A helical minibinder against bacterial OsmC

The starting design was an 84-residue minibinder that laid its second helix against the bacterial osmotically inducible protein OsmC.

Target sequence: MENQFKIELLDELRTEVTHLSTDTKLITDAPLDNQGLGRTFAPTDLLAVSVGSCMMTTLGIAANQFGLKLGKVTCSVKKEMNQSPRRVKKIEITITFHDNIPEKHRRNLELSALNCPAHQSLSDDVEKVEQFIYSSD

Starting binder: SELDRELERVRKKVEEARANVNDDKMDHMEFSLEILLELHKIRRKFRGDKKAVERTDKIISVVEKLKDSDDPEEALDKYLEAFN

Co-folded model of the target and the binder:
């Protein structure tokens, strides 16, 4: 059951995704521009947010490795679709460090995030635009 | 081959880092993470060539294992060996 998932098609073009080892569930809904009701994440939204979440996790791991407390970090993700053919065209990721991050760690954090598995698994045909924003002292 | 040219470009960067291992201009982890980004790009470029992917993954695995090594000189030597 580790690394295994179940997906059930529900009514109104929704799906229920189950993480089998933990019985954790999430729901998808087709977007308004693709015959759905847009009530929650579309399947392609999960693709985009997986990159943002993976980058955040990876930089957190890196910070732990050199004893850095990150404080509040947020990530904004925007997805752009290509229309013909319909596919994810662009994922914009903005990571904001709301607490002071010493200059000597910033490049290492950014490189760590960029190396995260989800970011590196996507085709180069998907444009990824990353921004890292730091607070002033 | 085109793969050989791409990997040689990265190998030369590792040779330069090895030659300057006592230089405090860039630390070992930052250098290793930069090399990994380049290797991942090469891997995606040759994704349809199973042998190219296997060769590139071997190098990636060595760099990932040693990117936080406390012995950069030994780590960089092992990076160079992985290109062979």
């Amino acid at each position: 059951m580790e690394n295994q998932f179940k997906i059930e098609l529900l009514d109104e073009l929704r799906t229920e995704v189950t993480h089998l080892s933990t019985d954790t569930k999430l729901i998808t809904d087709a977007p308004l521009d693709n015959q759905g009701l847009g009530r929650t994440f579309a399947p392609t939204d999960l693709l985009a947010v997986s990159v943002g979440s993976c980058m955040m996790t990876t930089l957190g791991i890196a910070a732990n490795q050199f004893g850095l407390k990150l404080g509040k970090v947020t990530c904004s993700v925007k997805k752009e679709m290509n229309q013909s053919p319909r596919r994810v065209k662009k994922i914009e990721i903005t990571i904001t460090f709301h607490d002071n991050i010493p200059e000597k760690h910033r490049r290492n954090l950014e490189l760590s995030a960029l190396n995260c598995p989800a970011h590196q698994s996507l085709s180069d045909d998907v444009e990824k635009v990353e921004q890292f924003i730091y607070s002033s002292d | 081959s085109e793969l050989d040219r791409e990997l040689e470009r990265v190998r030369k960067k590792v040779e330069e880092a090895r030659a300057n291992v006592n230089d405090d201009k860039m630390d070992h982890m930052e250098f290793s993470l930069e090399i990994l980004l380049e290797l991942h790009k090469i891997r995606r470029k040759f994704r349809g060539d199973k042998k190219a992917v296997e060769r590139t993954d071997k190098i990636i695995s060595v760099v990932e294992k040693l990117k936080d090594s406390d012995d950069p000189e030994e780590a960089l030597d092992k990076y160079l060996e992985a290109f062979n």

At one end of the interface, binder M29 rested on target N108, while binder E30 and E34 both formed salt bridges with target R107. In the middle, binder L33 and L37 met the target's L111, L114 and N115. At the far end, binder H40 lay against target Q120, and binder R44 hydrogen-bonded to that glutamine and formed a salt bridge with target D124. However plausible, all structures and binding effects here were computed, not measured.

The first trial combined L36I and H40R, and predicted binding was weaker than for the parent sequence, meaning the best design so far. L36 had only grazed target N115, while H40 had leaned on target Q120. The variant could not be placed reliably, leaving no contacts to explain the loss.

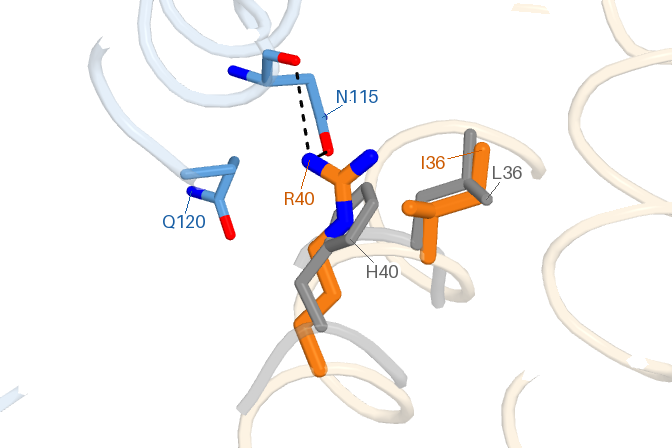
H40R and L36I are shown near target N115 and Q120, with old side chains gray, new ones orange and target residues blue. Only one of the repeated predictions is pictured each time, with dashes for its possible hydrogen bonds; the discussion ignores those that don't recur across predictions.

With E34D and L36F, the design came out far behind in the prediction and had no dependable pose. The shorter aspartate may have struggled to reach target R107, or the phenyl ring may have crowded target N115.

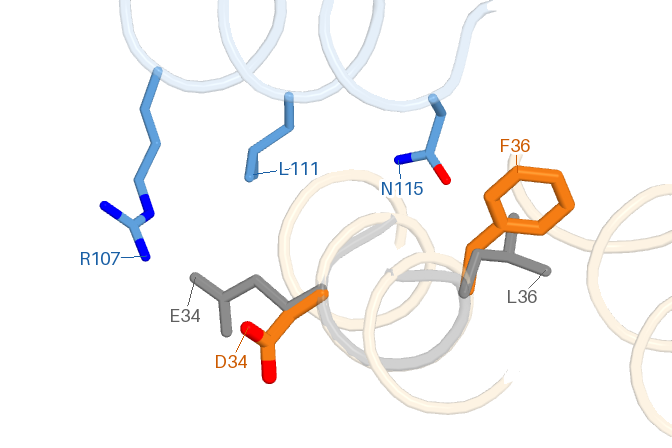
E34D and L36F are laid onto the parent's pose beside target R107, L111 and N115.

Next came E34L and H40N, which strengthened predicted binding. L34 gave up the salt bridge to target R107 but stayed against target L111, a natural partner for leucine. N40 kept the contact with target Q120 using a smaller polar side chain. Neither substitution could be credited alone, and both entered the parent sequence.

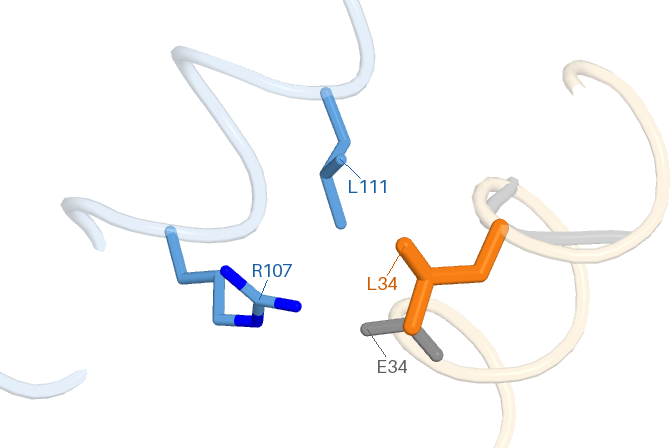
E34L is shown with target R107 and L111.

Pairing L33Y with the reversion L34E weakened predicted binding. E34 recovered its salt bridge to target R107. Y33, like the leucine, touched target L111 and S112 and made a backbone hydrogen bond to target N115, against which it now packed too. Nothing lost explained the result, though tyrosine may have fitted awkwardly.

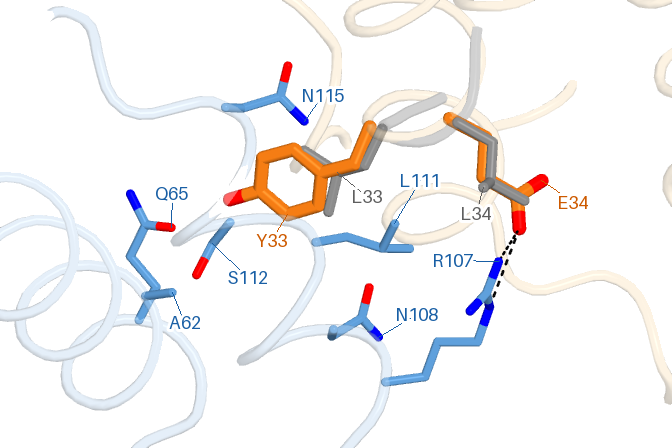
L33Y and L34E appear among target A62, Q65, R107, N108, L111, S112 and N115.

A trial of M29I, E30R and R44Y fell far behind in the prediction, with no trustworthy placement. In the parent, M29 lay on target F66 and N108, while E30 and R44 paired with target R107 and D124 respectively. Reversing one charge and removing the other probably undid both salt bridges.

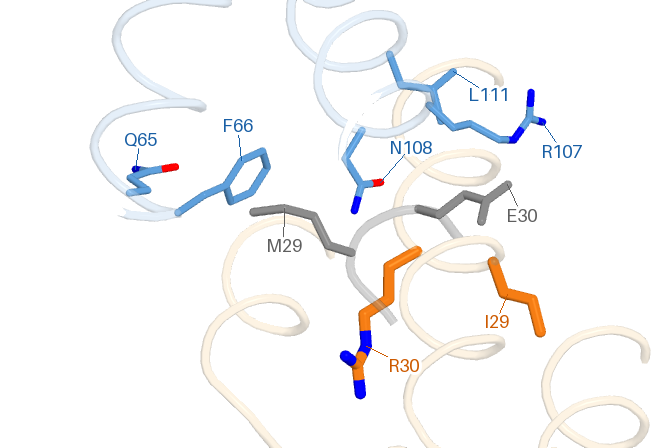
E30R and M29I are laid onto the parent's pose near target Q65, F66, R107, N108 and L111.

With L34E, L36Q and N40T, predicted binding was weaker. The replaced side chains had met target L111, brushed target N115 and rested on target Q120, respectively. Two leucines became polar at once, but the modelled complex was too uncertain to show what mattered.

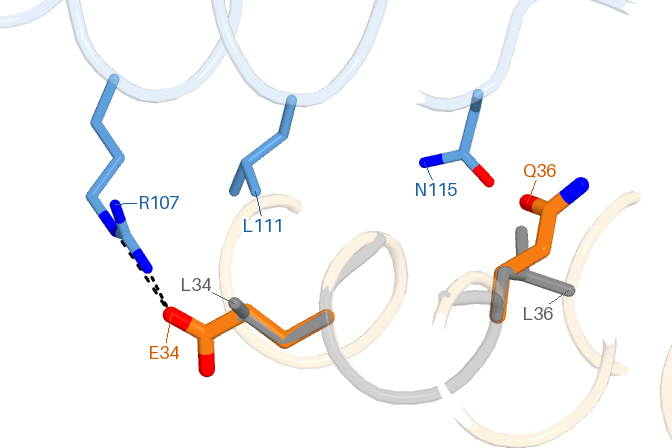
L34E and L36Q are shown beside target R107, L111 and N115.

L33Y with R44K came out behind in the prediction and could not be positioned convincingly. Lysine keeps the positive charge but lacks arginine's broad guanidinium group, which had probably helped R44 engage target Q120 and D124 together. The tyrosine, replacing a leucine seated on target L111 and S112, could equally have been responsible.

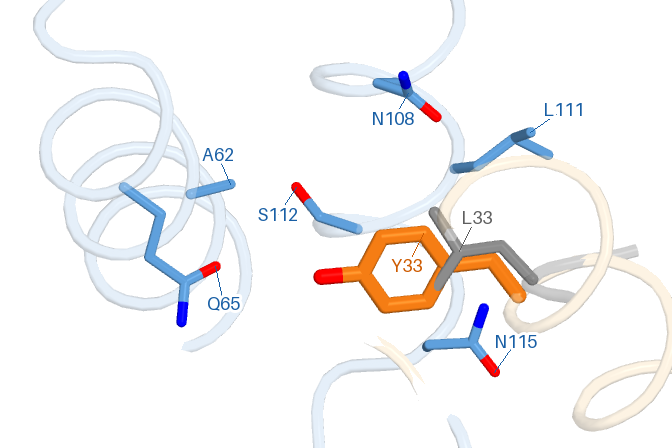
L33Y is shown among target A62, Q65, N108, L111, S112 and N115.

The substitutions E30L and L37I made predicted binding much weaker and left the pose unsettled. Leucine could not reproduce the salt bridge from E30 to target R107. Isoleucine, branching close to the backbone, may also have spoiled the fit L37 had against target L114 and N115.

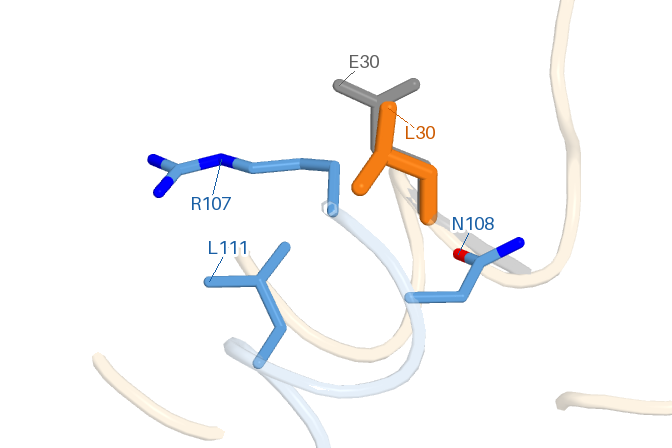
E30L appears beside target R107, N108 and L111.

M26L, D27E and D68T together put the design far ahead in the prediction. M26 had made no consistent contact, whereas L26 nestled among target F66, K104, H105 and N108. In a binder loop, T68 reached target Q65, where D68 had found no lasting partner. Position 27 lost its hydrogen bond to target N108, as did the backbone of binder E30. The new packing plausibly outweighed those losses, with leucine suiting the aromatic ring and lysine's hydrocarbon stem. All three substitutions were carried forward.

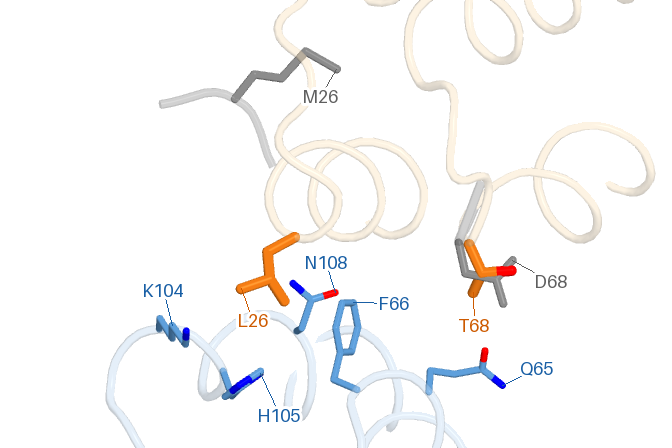
M26L and D68T are shown with target Q65, F66, K104, H105 and N108, the old binder laid onto the new pose.

Against this new parent, E30Q, L33F and L34G left predicted binding about the same. Q30 lost the salt bridge to target R107 but regained the backbone hydrogen bond to target N108. F33 extended its packing to that asparagine, while G34 scarcely reached target L111. Gains and losses may have cancelled, and the parent was retained.

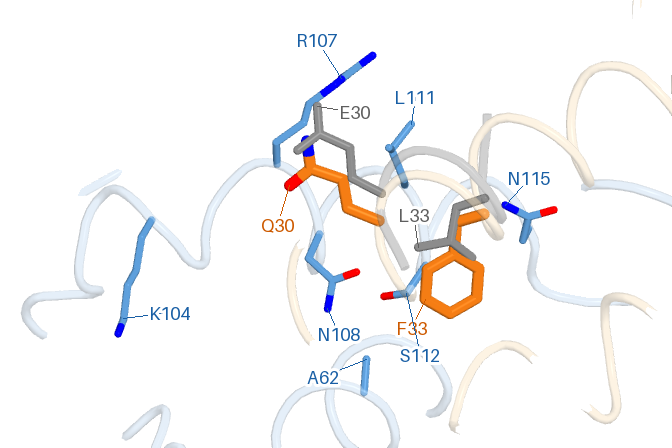
L33F and E30Q appear among target A62, K104, R107, N108, L111, S112 and N115.

Introducing L26F and T68F weakened predicted binding. F68 still met target Q65, but F26 held none of the leucine's contacts, and binder L33 shifted some packing from target N115 to N108. The ring was perhaps too bulky for the niche L26 had occupied.

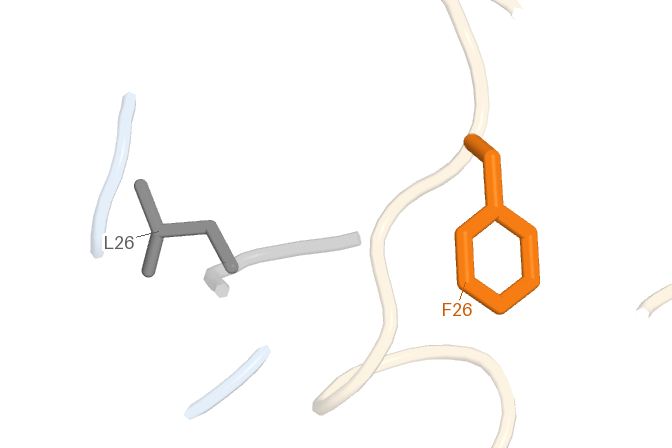
L26F is shown with the old binder laid onto the new pose and no target residue close enough to draw.

When L26F was paired with R44F, predicted binding was far weaker, and no reliable complex emerged. Besides replacing the leucine on target F66, this removed the side chain that bonded to target Q120 and D124. The steeper fall than in the preceding trial suggested that the arginine mattered.

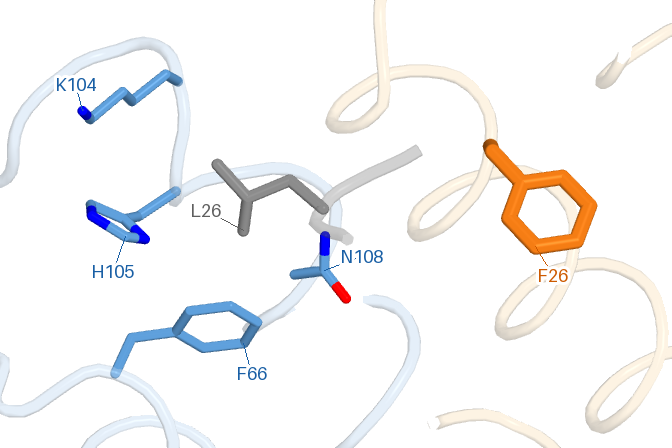
L26F is laid onto the parent's pose beside target F66, K104, H105 and N108.

The design carrying K25H and M29I came out behind in the prediction. H25 lost the lysine's glancing touch on target F66, and I29 kept target N108 but also left F66. Binder T68 parted from target Q65 as well. Methionine's length may have helped it span this patch.

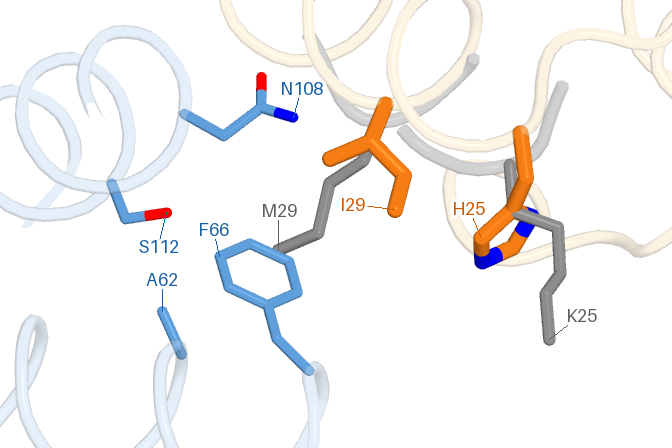
M29I and K25H are shown near target A62, F66, N108 and S112.

After L26T and E30V, predicted binding dropped sharply. The smaller, more polar T26 only skimmed target K104 and N108, losing F66 and H105. V30 still lay against target R107 but could form no salt bridge, and binder T68 lost target Q65. Since the same bridge had been given up in the E30Q trial without net cost, the lost packing seemed the likelier cause.

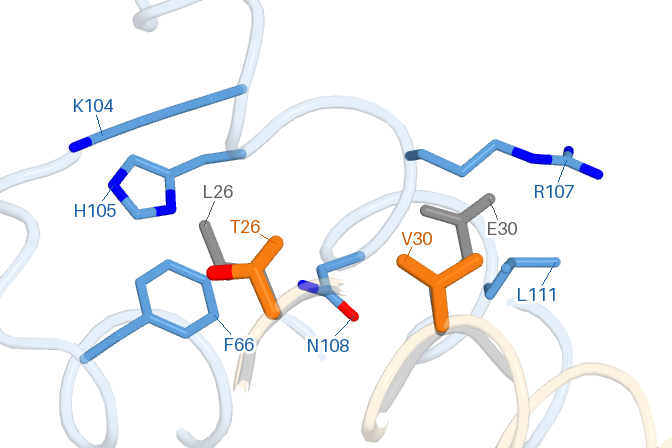
E30V and L26T appear with target F66, K104, H105, R107, N108 and L111.

A trial of L36A and L37Y gave weaker predicted binding. A36 remained marginal to target N115, while Y37 kept the packing on target L114 and N115 and added a backbone hydrogen bond to the latter. Binder M29 also picked up target A62, so the contacts did not account for the decline.

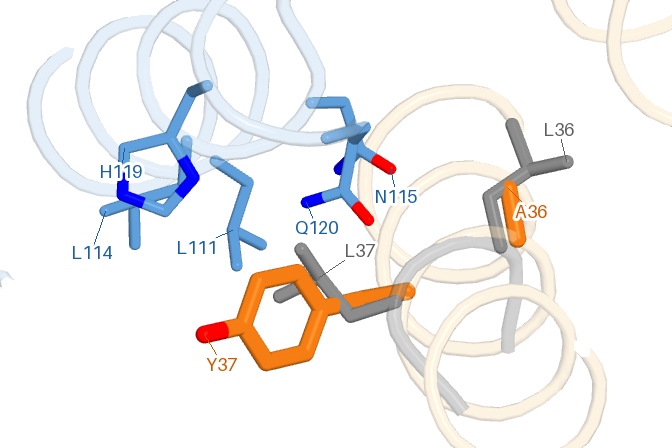
L37Y and L36A are shown beside target L111, L114, N115, H119 and Q120.

M29D and L34F left the design behind its parent in the prediction. D29 stayed on target F66 and hydrogen-bonded to target N108, but F34 only brushed target R107 and L111, and binder T68 lost target Q65. A carboxylate beside a nonpolar ring, or looser packing at position 34, could have been the cost.

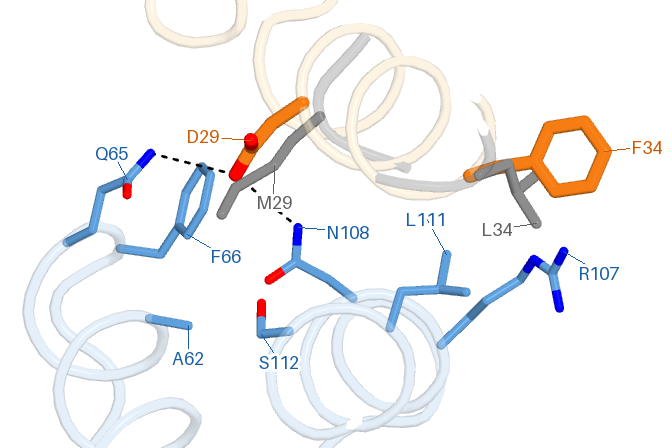
M29D and L34F appear among target A62, Q65, F66, R107, N108, L111 and S112.

Combining E30D, L36M and R44N made predicted binding far weaker, with no credible placement. L36 had been peripheral, but E30 and R44 had formed salt bridges with target R107 and D124. Aspartate shortened the reach at position 30, and the short, neutral asparagine probably could not replace the arginine's hold on target Q120 and D124.

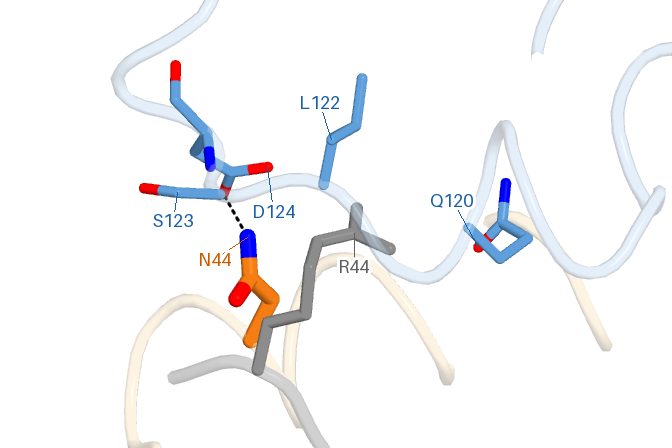
R44N is shown beside target Q120, L122, S123 and D124.

With N22T and L34E, predicted binding was stronger, and both were kept. Binder position 22, in a loop, had no persistent target contact before or after. E34 restored the salt bridge to target R107 while still lying on target L111. That was the visible gain, but the same reversion had appeared in two variants predicted to be weaker, so its value may depend on the accompanying changes, and T22 may have contributed indirectly.

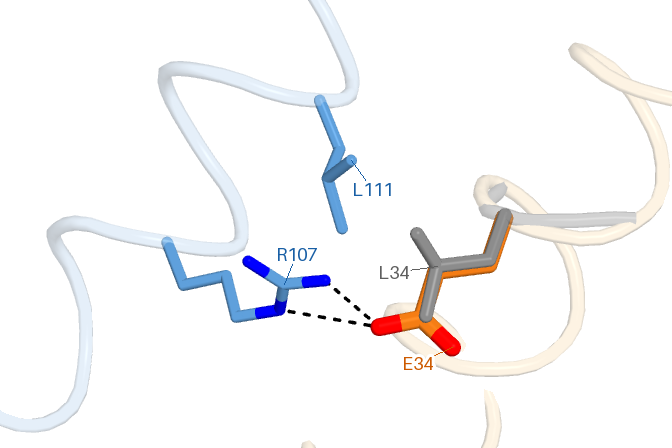
L34E is shown with target R107 and L111.

This last design was the best overall, far ahead of the start in the prediction and with a confidently modelled interface. It carried N22T, M26L, D27E, H40N and D68T, with position 34 back at its original glutamate.

Final binder: SELDRELERVRKKVEEARANVTDDKLEHMEFSLEILLELNKIRRKFRGDKKAVERTDKIISVVEKLKTSDDPEEALDKYLEAFN

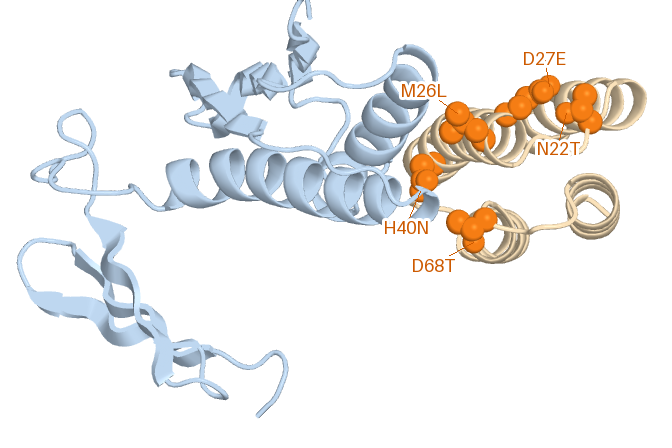
The final complex is shown with the target pale blue, the binder pale orange and the side chains that differ from the start as orange spheres.

Substitutions always came in groups, so preferences at single positions remained inferences. The predictions favored a nonpolar strip along the binder's second helix: L26 and M29 against target F66 and N108, leucine or perhaps phenylalanine at 33 against target L111 and S112, and L37 against target L114 and N115. Around it they favored glutamate or glutamine at 30 and glutamate at 34 beside target R107, although leucine also served at 34. The preferred edges were N40 on target Q120, T68 on target Q65, and R44 bonded to target Q120 and D124. They weighed against phenylalanine or threonine at 26, isoleucine or aspartate at 29, positive or nonpolar side chains at 30, tyrosine at 33 or 37, and every replacement tried for R44.